Scientist: The target is a FolB domain-containing protein from Campylobacterales.

Target sequence: MPYTITIEALQLEAVIGVLDAEREKEQPVTAECEIVYERGEDDVIVDYALVAAMIVDMLKKGQYFLLEDALSEIVEAIKASYPVITAVRLKLCKPQILQNCNVCVEKSIKY

Starting minibinder: MSESTRAQFDRLSRENQELALEALLDFLEEAQGFDSFELLPGGAKYLQARPELPNNVKAVFSHFVVDIVQEDLSVDEAIEEYRPYLEEVQ

Computed backbone of the complex, before any changes:
């Protein structure tokens, strides 16, 4: 039977983006992550504390130019860490980059 | 150790406190030479190889590793910070 872990409203600051101002200062980034996994006979657990920390750590250290690259690398790391995962959806947003909207990019993969 | 992790650790039995710290220090000794990006995936692999550990011990172990990464501690600094806790429990 599949279970879904949802990590909502994860908040951090990171260097991300191609604009000169974005390269010079951290900006607020928010993340939302959904992980689907099958609970197997091994009693294997997808540890949401480790997953949330991986998202934050990779974003803060990666200083990515494109949200798309951040999404691809982070989703790959999550799946590699927990092979029992059958789907990952990760959404990253820059809430302060535009004055009147929240800009988000999302990656969704089934395995 | 963050306040949240300390609260969870303090609720473990003394035996499980010792198990969590022994597992962490064992992992950190293996982790010497890891790149910073390897600690969180490495911790996940460490726990998956040890299914016999109680779930509450695994959870506290995970919080230890998260704290180490968020505090930006090196593996050596983490060993020095956490070894005294094991000595207190033993």
């Amino acid at each position: 039977m599949p279970y879904t872990i949802t990590i909502e409203a994860l908040q951090l600051e990171a260097v991300i983006g191609v604009l000169d101002a974005e390269r010079e200062k951290e900006q607020p980034v928010t993340a939302e992550c959904e992980i689907v996994y099958e609970r197997g006979e091994d009693d294997v657990i997808v540890d949401y504390a480790l997953v949330a920390a991986m998202i934050v750590d990779m974003l803060k250290k990666g200083q990515y130019f494109l949200l798309e690259d951040a999404l691809s690398e982070i989703v790959e790391a999550i799946k590699a860490s927990y092979p029992v995962i059958t789907a990952v959806r990760l959404k990253l947003c820059k809430p302060q980059i535009l004055q009147n909207c929240n800009v988000c990019v999302e990656k969704s993969i089934k395995y | 150790m963050s306040e949240s992790t300390r609260a969870q650790f303090d609720r473990l039995s003394r035996e499980n406190q010792e198990l969590a710290l022994e597992a962490l220090l064992d992992f950190l000794e293996e982790a010497q030479g890891f790149d910073s990006f390897e600690l969180l995936p490495g911790g996940a692999k460490y726990l998956q190889a040890r299914p016999e550990l109680p779930n509450n011990v695994k959870a506290v172990f995970s919080h230890f590793v998260v704290d180490i990464v968020q505090e930006d501690l090196s593996v050596d600094e983490a060993i020095e910070e956490y070894r005294p806790y094991l000595e207190e429990v033993q």

Colleague: All structures and outcomes here are computed predictions, untested by experiment.

Scientist: Take binder replacements S to W at position 36, F to H at 37 and V to N at 69. S36 and F37 graze target D57 and K61, and V69 rests against D57. Does this mutant gain or lose affinity?

Colleague: It is predicted to lose affinity. No reliable binding pose emerges, so contacts cannot explain why.

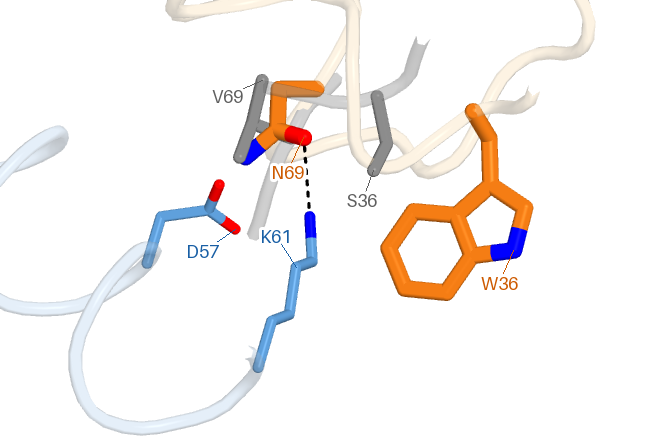
S to W at 36 and V to N at 69 beside target D57 and K61, with old side chains gray, new ones orange and target residues blue. The close-ups each come from a single predicted structure, whose polar contacts are dashed; the text goes by what most predictions agree on, which may be fewer bonds.

Scientist: Does P to K at position 41, with A to Q at 44 and V to T at 69, improve or spoil binding? P41 brushes target M54 and S81, A44 meets Y82, and V69 meets D57.

Colleague: It tends to spoil predicted binding, leaving the pose uncertain. Polar groups may suit the greasy surface around target M54 and Y82 poorly.

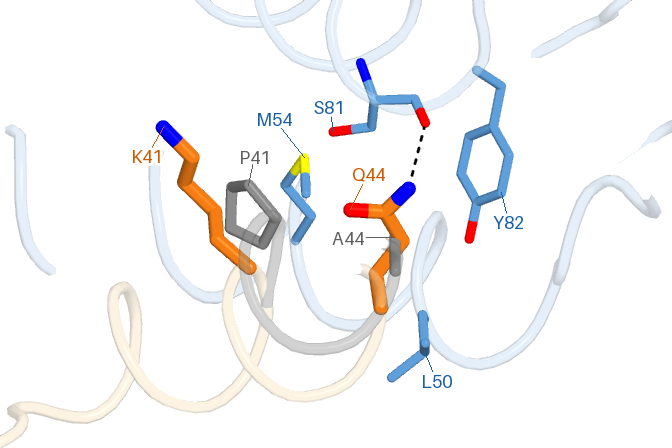
A to Q at 44 and P to K at 41, with target L50, M54, S81 and Y82.

Scientist: Suppose those helix 3 sites change differently, P to F at position 41 and A to K at 44, with D to A at 72, a loop residue grazing target K61. Is the interface damaged?

Colleague: Yes, modelled binding likely suffers. There is no dependable pose, though lysine could be awkward against target Y82.

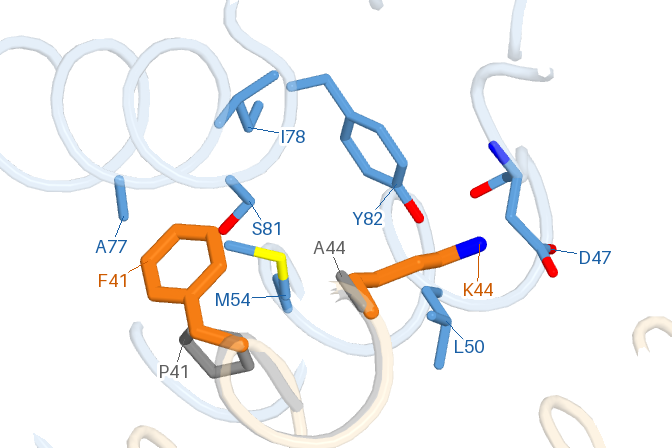
A to K at 44 and P to F at 41, overlaid on the earlier pose near target M54 and Y82.

Scientist: Consider F to V at position 37, L to I at 40 and Q to A at 48. F37 skims target D57 and K61, L40 lies against A53, M54 and D57, and Q48 hydrogen-bonds to the S81 backbone. Is affinity gained or lost?

Colleague: Predicted affinity falls, with no convincing pose. Alanine cannot make that side-chain hydrogen bond, and beta-branched residues suit helices less well; either could matter.

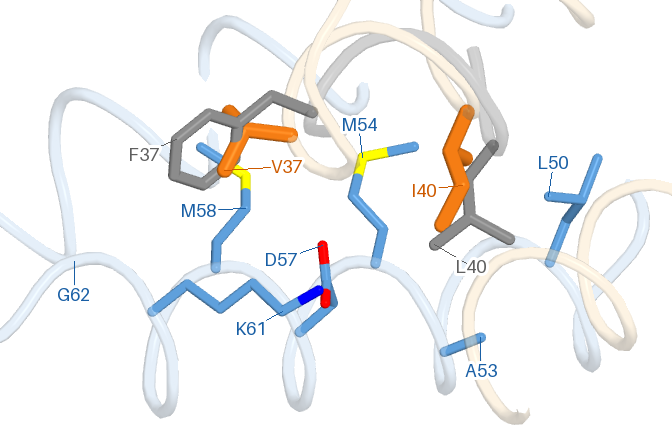
L to I at 40 and F to V at 37, with target A53, M54, D57 and K61.

Scientist: What about L to V at position 40, N to Y at 55 and S to K at 62? In helix 4, N55 brushes target D43 and I45, while S62 hydrogen-bonds to D47 and touches L50. Better or worse binding?

Colleague: Worse, in the prediction, and the placement is unresolved. Valine may fall short of target M54, or lysine may crowd the serine's site.

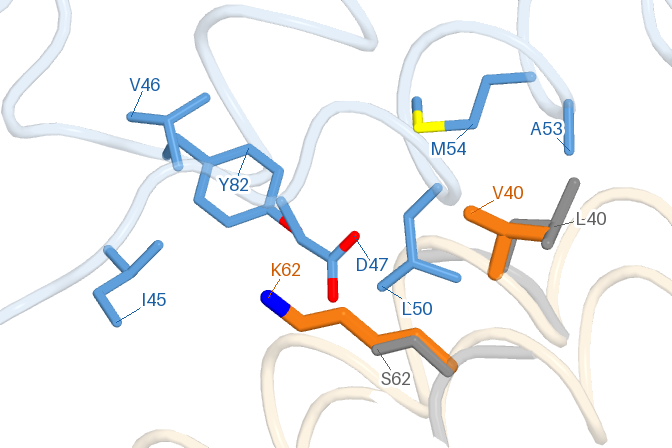
L to V at 40 and S to K at 62, overlaid on the earlier pose near target D47, L50 and M54.

Scientist: Take A to E at position 7, F to L at 37 and K to H at 58. A7 has no lasting target contact, F37 grazes target D57 and K61, and K58 grazes D47. Do they harm the interface?

Colleague: No, predicted binding benefits greatly, and this becomes the current lead. L37 settles against target D57, M58 and K61, while E7 stays clear and H58 only grazes D47. Binder Q48 gains target Y82, and binder V66 loses L50. Leucine may fit better than a rigid ring, but no replacement is isolated.

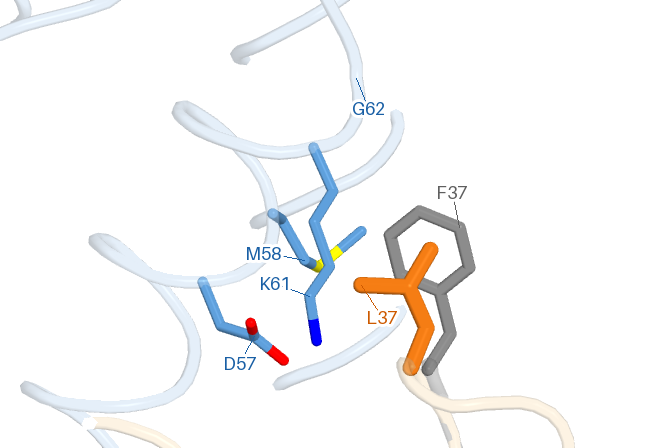
F to L at 37, with target D57, M58, K61 and G62.

Scientist: On that lead, try P to L at position 41, G to T at 43 and L to Y at 47. The old residues lightly touch target M54 and S81, L50, and D47 and L50, respectively. Does affinity rise or fall?

Colleague: It is expected to fall. T43 meets target L50 and Y47 meets D47, while L41 makes only glancing contact. Despite new polar bonds elsewhere, binder L37 loses its packing against target D57 and K61, and binder Q48 loses Y82. The added bulk may shift the helix.

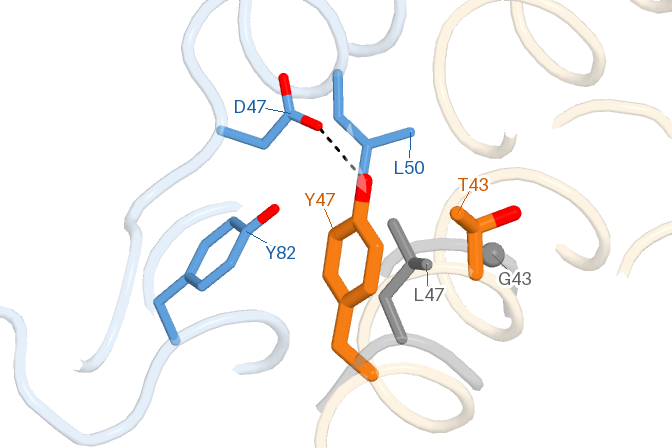
L to Y at 47 and G to T at 43, with target D47, L50 and Y82.

Scientist: Does A to M at position 44 alone help or hurt? The alanine sits against target Y82.

Colleague: It tends to hurt predicted binding, although methionine reaches target L50, V51 and M54 as well as Y82. The contacts don't explain the loss; perhaps a long side chain fits here only with strain.

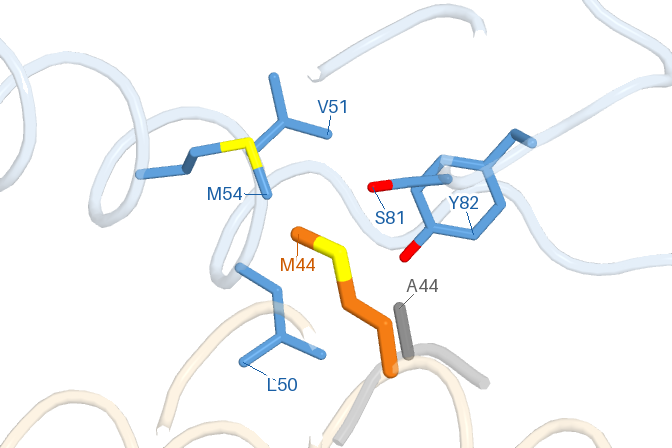
A to M at 44, with target L50, V51, M54 and Y82.

Scientist: Consider S to P at position 4, P to M at 41 and Y to F at 46. Only P41 touches the target, lightly, at M54 and S81. Does the interface suffer?

Colleague: No, modelled binding likely benefits, making this the current lead. M41 nestles against target M54 and A77; P4 and F46 stay clear. Binder S36 and the L37 backbone gain hydrogen bonds to target D57, though L37 loses packing there and at K61. Flexible, nonpolar methionine plausibly suits this patch, but the other replacements may contribute.

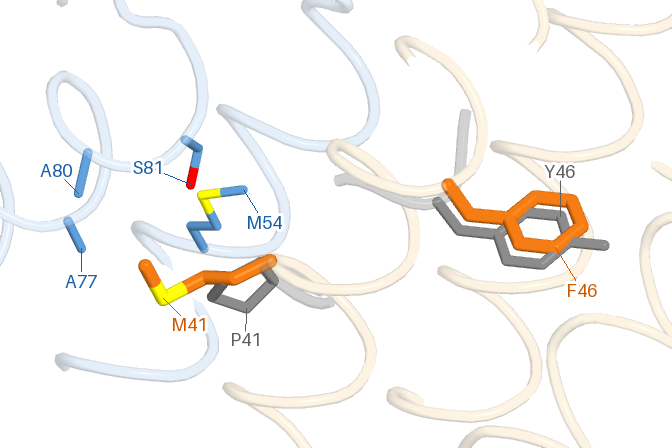
P to M at 41 and Y to F at 46, with target M54, A77, A80 and S81.

Scientist: Take S to L at position 36, L to R at 40 and A to G at 44. S36 now hydrogen-bonds to target D57 and K61, L40 covers A53, M54 and D57, and A44 meets Y82. Gain or loss of affinity?

Colleague: A large predicted loss, with no trustworthy pose. Removing hydrogen bonds, placing charge on a greasy patch and loosening the helix with glycine could all contribute.

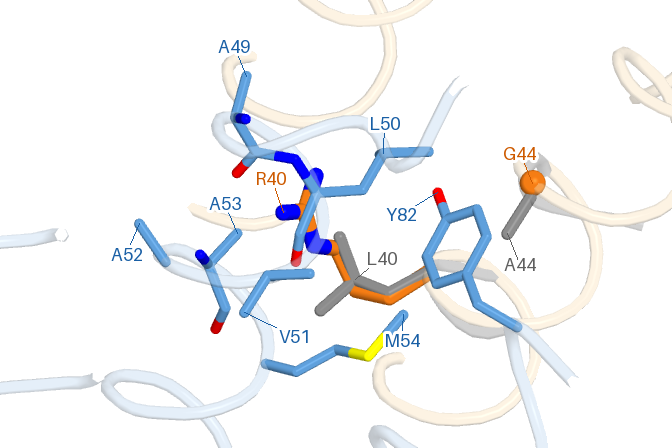
L to R at 40 and A to G at 44, overlaid on the earlier pose near target A53, M54 and Y82.

Scientist: And L to R at position 40 with L to H at 47 and Q to W at 48? L47 skims target D47 and L50; Q48 bonds to the S81 backbone and touches Y82. Is binding improved or spoiled?

Colleague: Badly spoiled, according to the prediction, and the binder finds no clear placement. Arginine is a shared suspect, but replacing Q48 could be costly too.

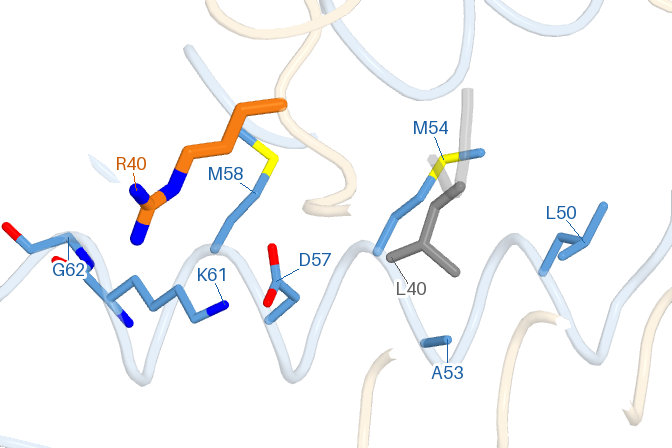
L to R at 40, overlaid on the earlier pose near target A53, M54 and D57.

Scientist: Is there damage from L to K at position 40, M to E at 41 and D to E at 72? L40 and M41 share target M54, and D72 now forms a salt bridge with K61.

Colleague: Yes, computed binding suffers severely, without a credible pose. Burying charges against target M54 is a plausible cause.

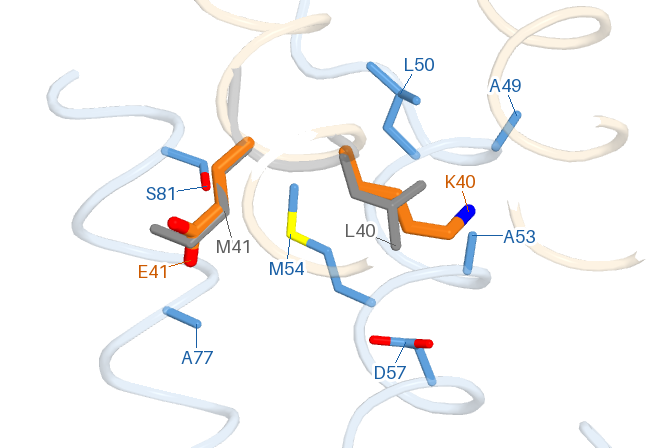
L to K at 40 and M to E at 41, overlaid on the earlier pose near target A53, M54 and A77.

Scientist: Does D to E at position 72 alone, at that bridge to target K61, gain or lose affinity?

Colleague: Neither, in the prediction, so the lead stays. E72 has no lasting target contact, while binder H58 picks up target I45. The bridge seems dispensable, which points toward positions 40 and 41 in the previous mutant.

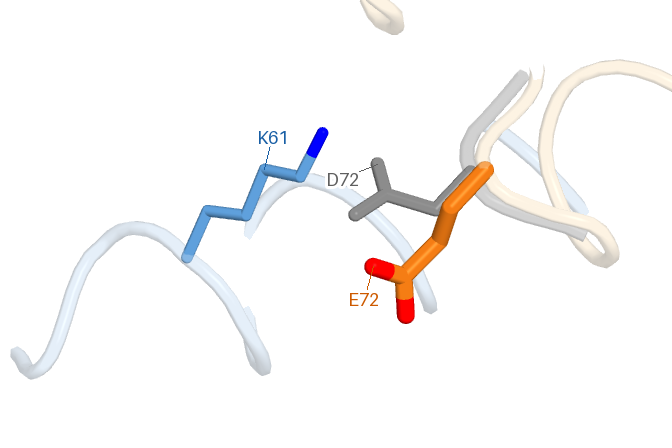
D to E at 72, with target K61.

Scientist: Does S to L at position 62 improve or spoil binding? The serine hydrogen-bonds to target D47 and touches L50.

Colleague: It spoils predicted binding markedly. Leucine touches both residues but cannot make the hydrogen bond. Binder L37 also loses its bond to target D57, Q48 its contact with Y82, and V65 its contact with L50. A small polar side chain seems to suit this spot beside an aspartate.

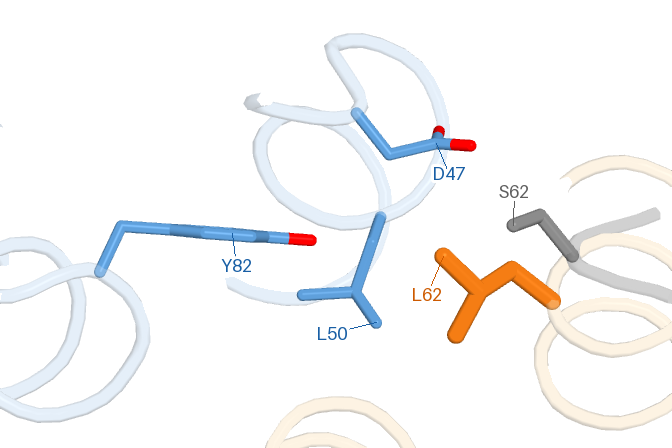
S to L at 62, with target D47, L50 and Y82.

Scientist: Take S to W at position 36, A to I at 44 and V to W at 66. S36 bonds to target D57 and K61, A44 touches Y82, and V66 touches A53. Is the interface harmed?

Colleague: Yes, modelled binding suffers greatly, and the pose changes. W36 meets target K61 and G62, I44 moves to E76, A77 and A80, and W66 covers L50, M54, D57 and M58. The original arrangement probably cannot hold this much bulk.

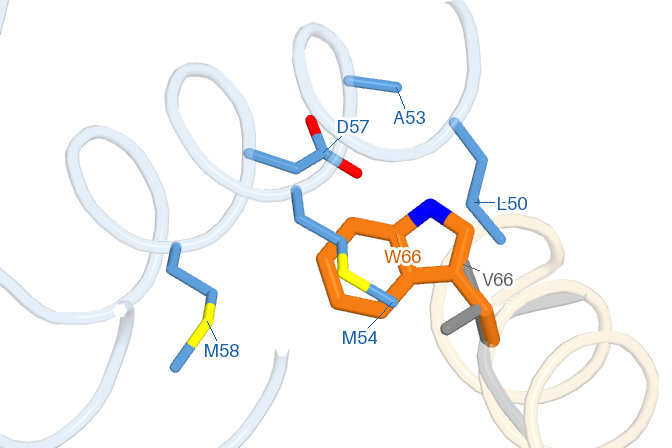
V to W at 66, with the earlier binder overlaid on the mutant's pose, near target L50, M54, D57 and M58.

Scientist: Does P to A at position 84, in helix 5 with no lasting target contact, raise or lower affinity?

Colleague: Predicted affinity is about the same, and the lead stays. Alanine also sits away from the target, which likely explains it.

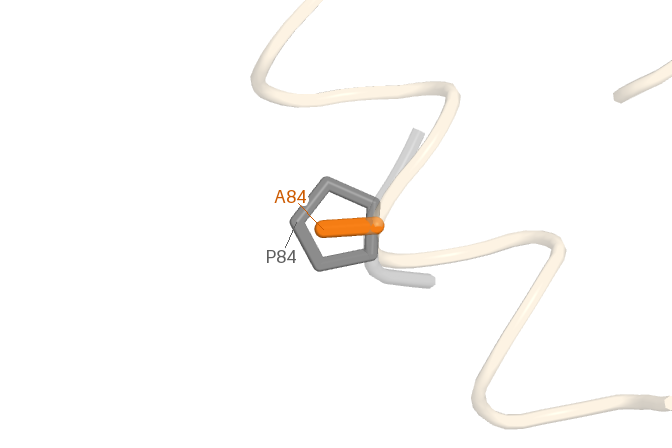
P to A at 84, with no target residue near enough to draw.

Scientist: Does G to A at position 43 help or hurt? The glycine just brushes target L50.

Colleague: It tends to improve predicted binding, giving a new current lead. A43 rests against target L50, and binder H58 gains contact with I45 and a hydrogen bond to D47, though binder V65 loses L50. The methyl group may fill a small gap and steady helix 3. Threonine also reached L50 in a weaker-ranked mutant, but it is bulkier and came with other replacements.

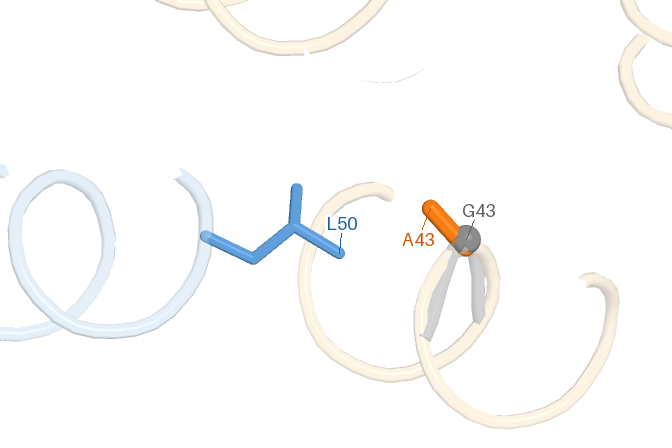
G to A at 43, with target L50.

Scientist: Does N to R at position 55, which skims target I45, damage the interface?

Colleague: No, predicted binding likely holds, and the lead stays. Arginine forms a salt bridge with target D43 and lies against I45, but approaches the positive target R39. Attraction and repulsion may cancel.

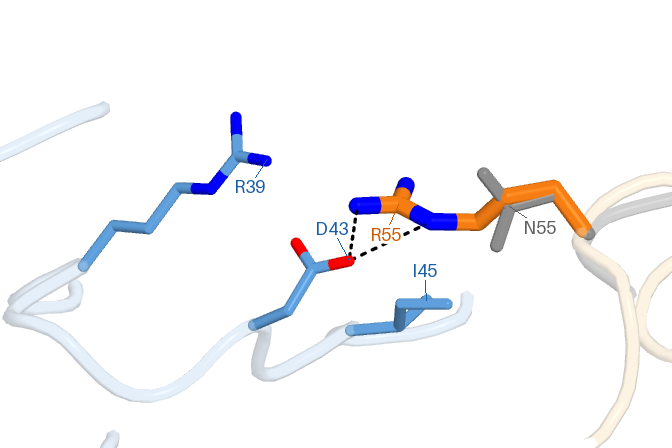
N to R at 55, with target R39, D43 and I45.

Scientist: Which design is best overall?

Colleague: The lead carrying E7, L37 and H58, then P4, M41 and F46, then A43. It is predicted to bind far better than the start, with a confidently modelled interface.

Final sequence: MSEPTREQFDRLSRENQELALEALLDFLEEAQGFDSLELLMGAAKFLQARPELPNNVHAVFSHFVVDIVQEDLSVDEAIEEYRPYLEEVQ

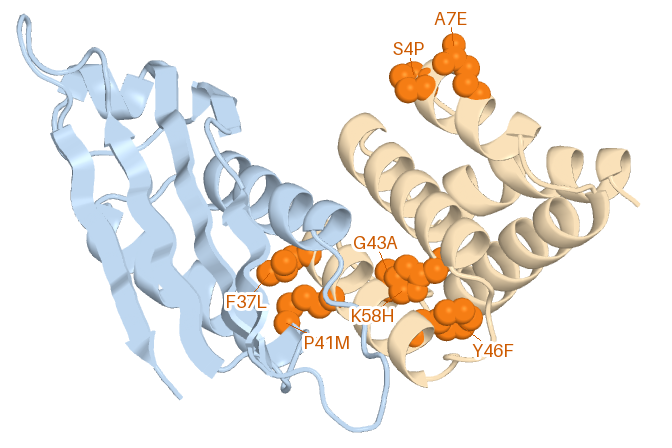
The final complex, with target pale blue, binder pale orange and side chains differing from the start as orange spheres.

Scientist: What does this target want from a binder?

Colleague: The predictions favor moderate nonpolar side chains on its helical face: binder L37 against target M58, L40 against A53 and M54, and M41 against M54 and A77, with valines at 66 and 69 alongside. They favor alanine at binder 43 and 44, facing target L50 and Y82. Around that core they favor polar partners: binder S62 and H58 for target D47, S36 for D57 and K61, and Q48 for the S81 backbone. Positions 43, 44 and 62 have the clearest support, from single replacements.

They argue against bulk at binder 44 or 62 and, less directly, against charge at 40 and 41. Peripheral salt bridges seem to matter little, and extra contacts alone do not ensure better predicted binding.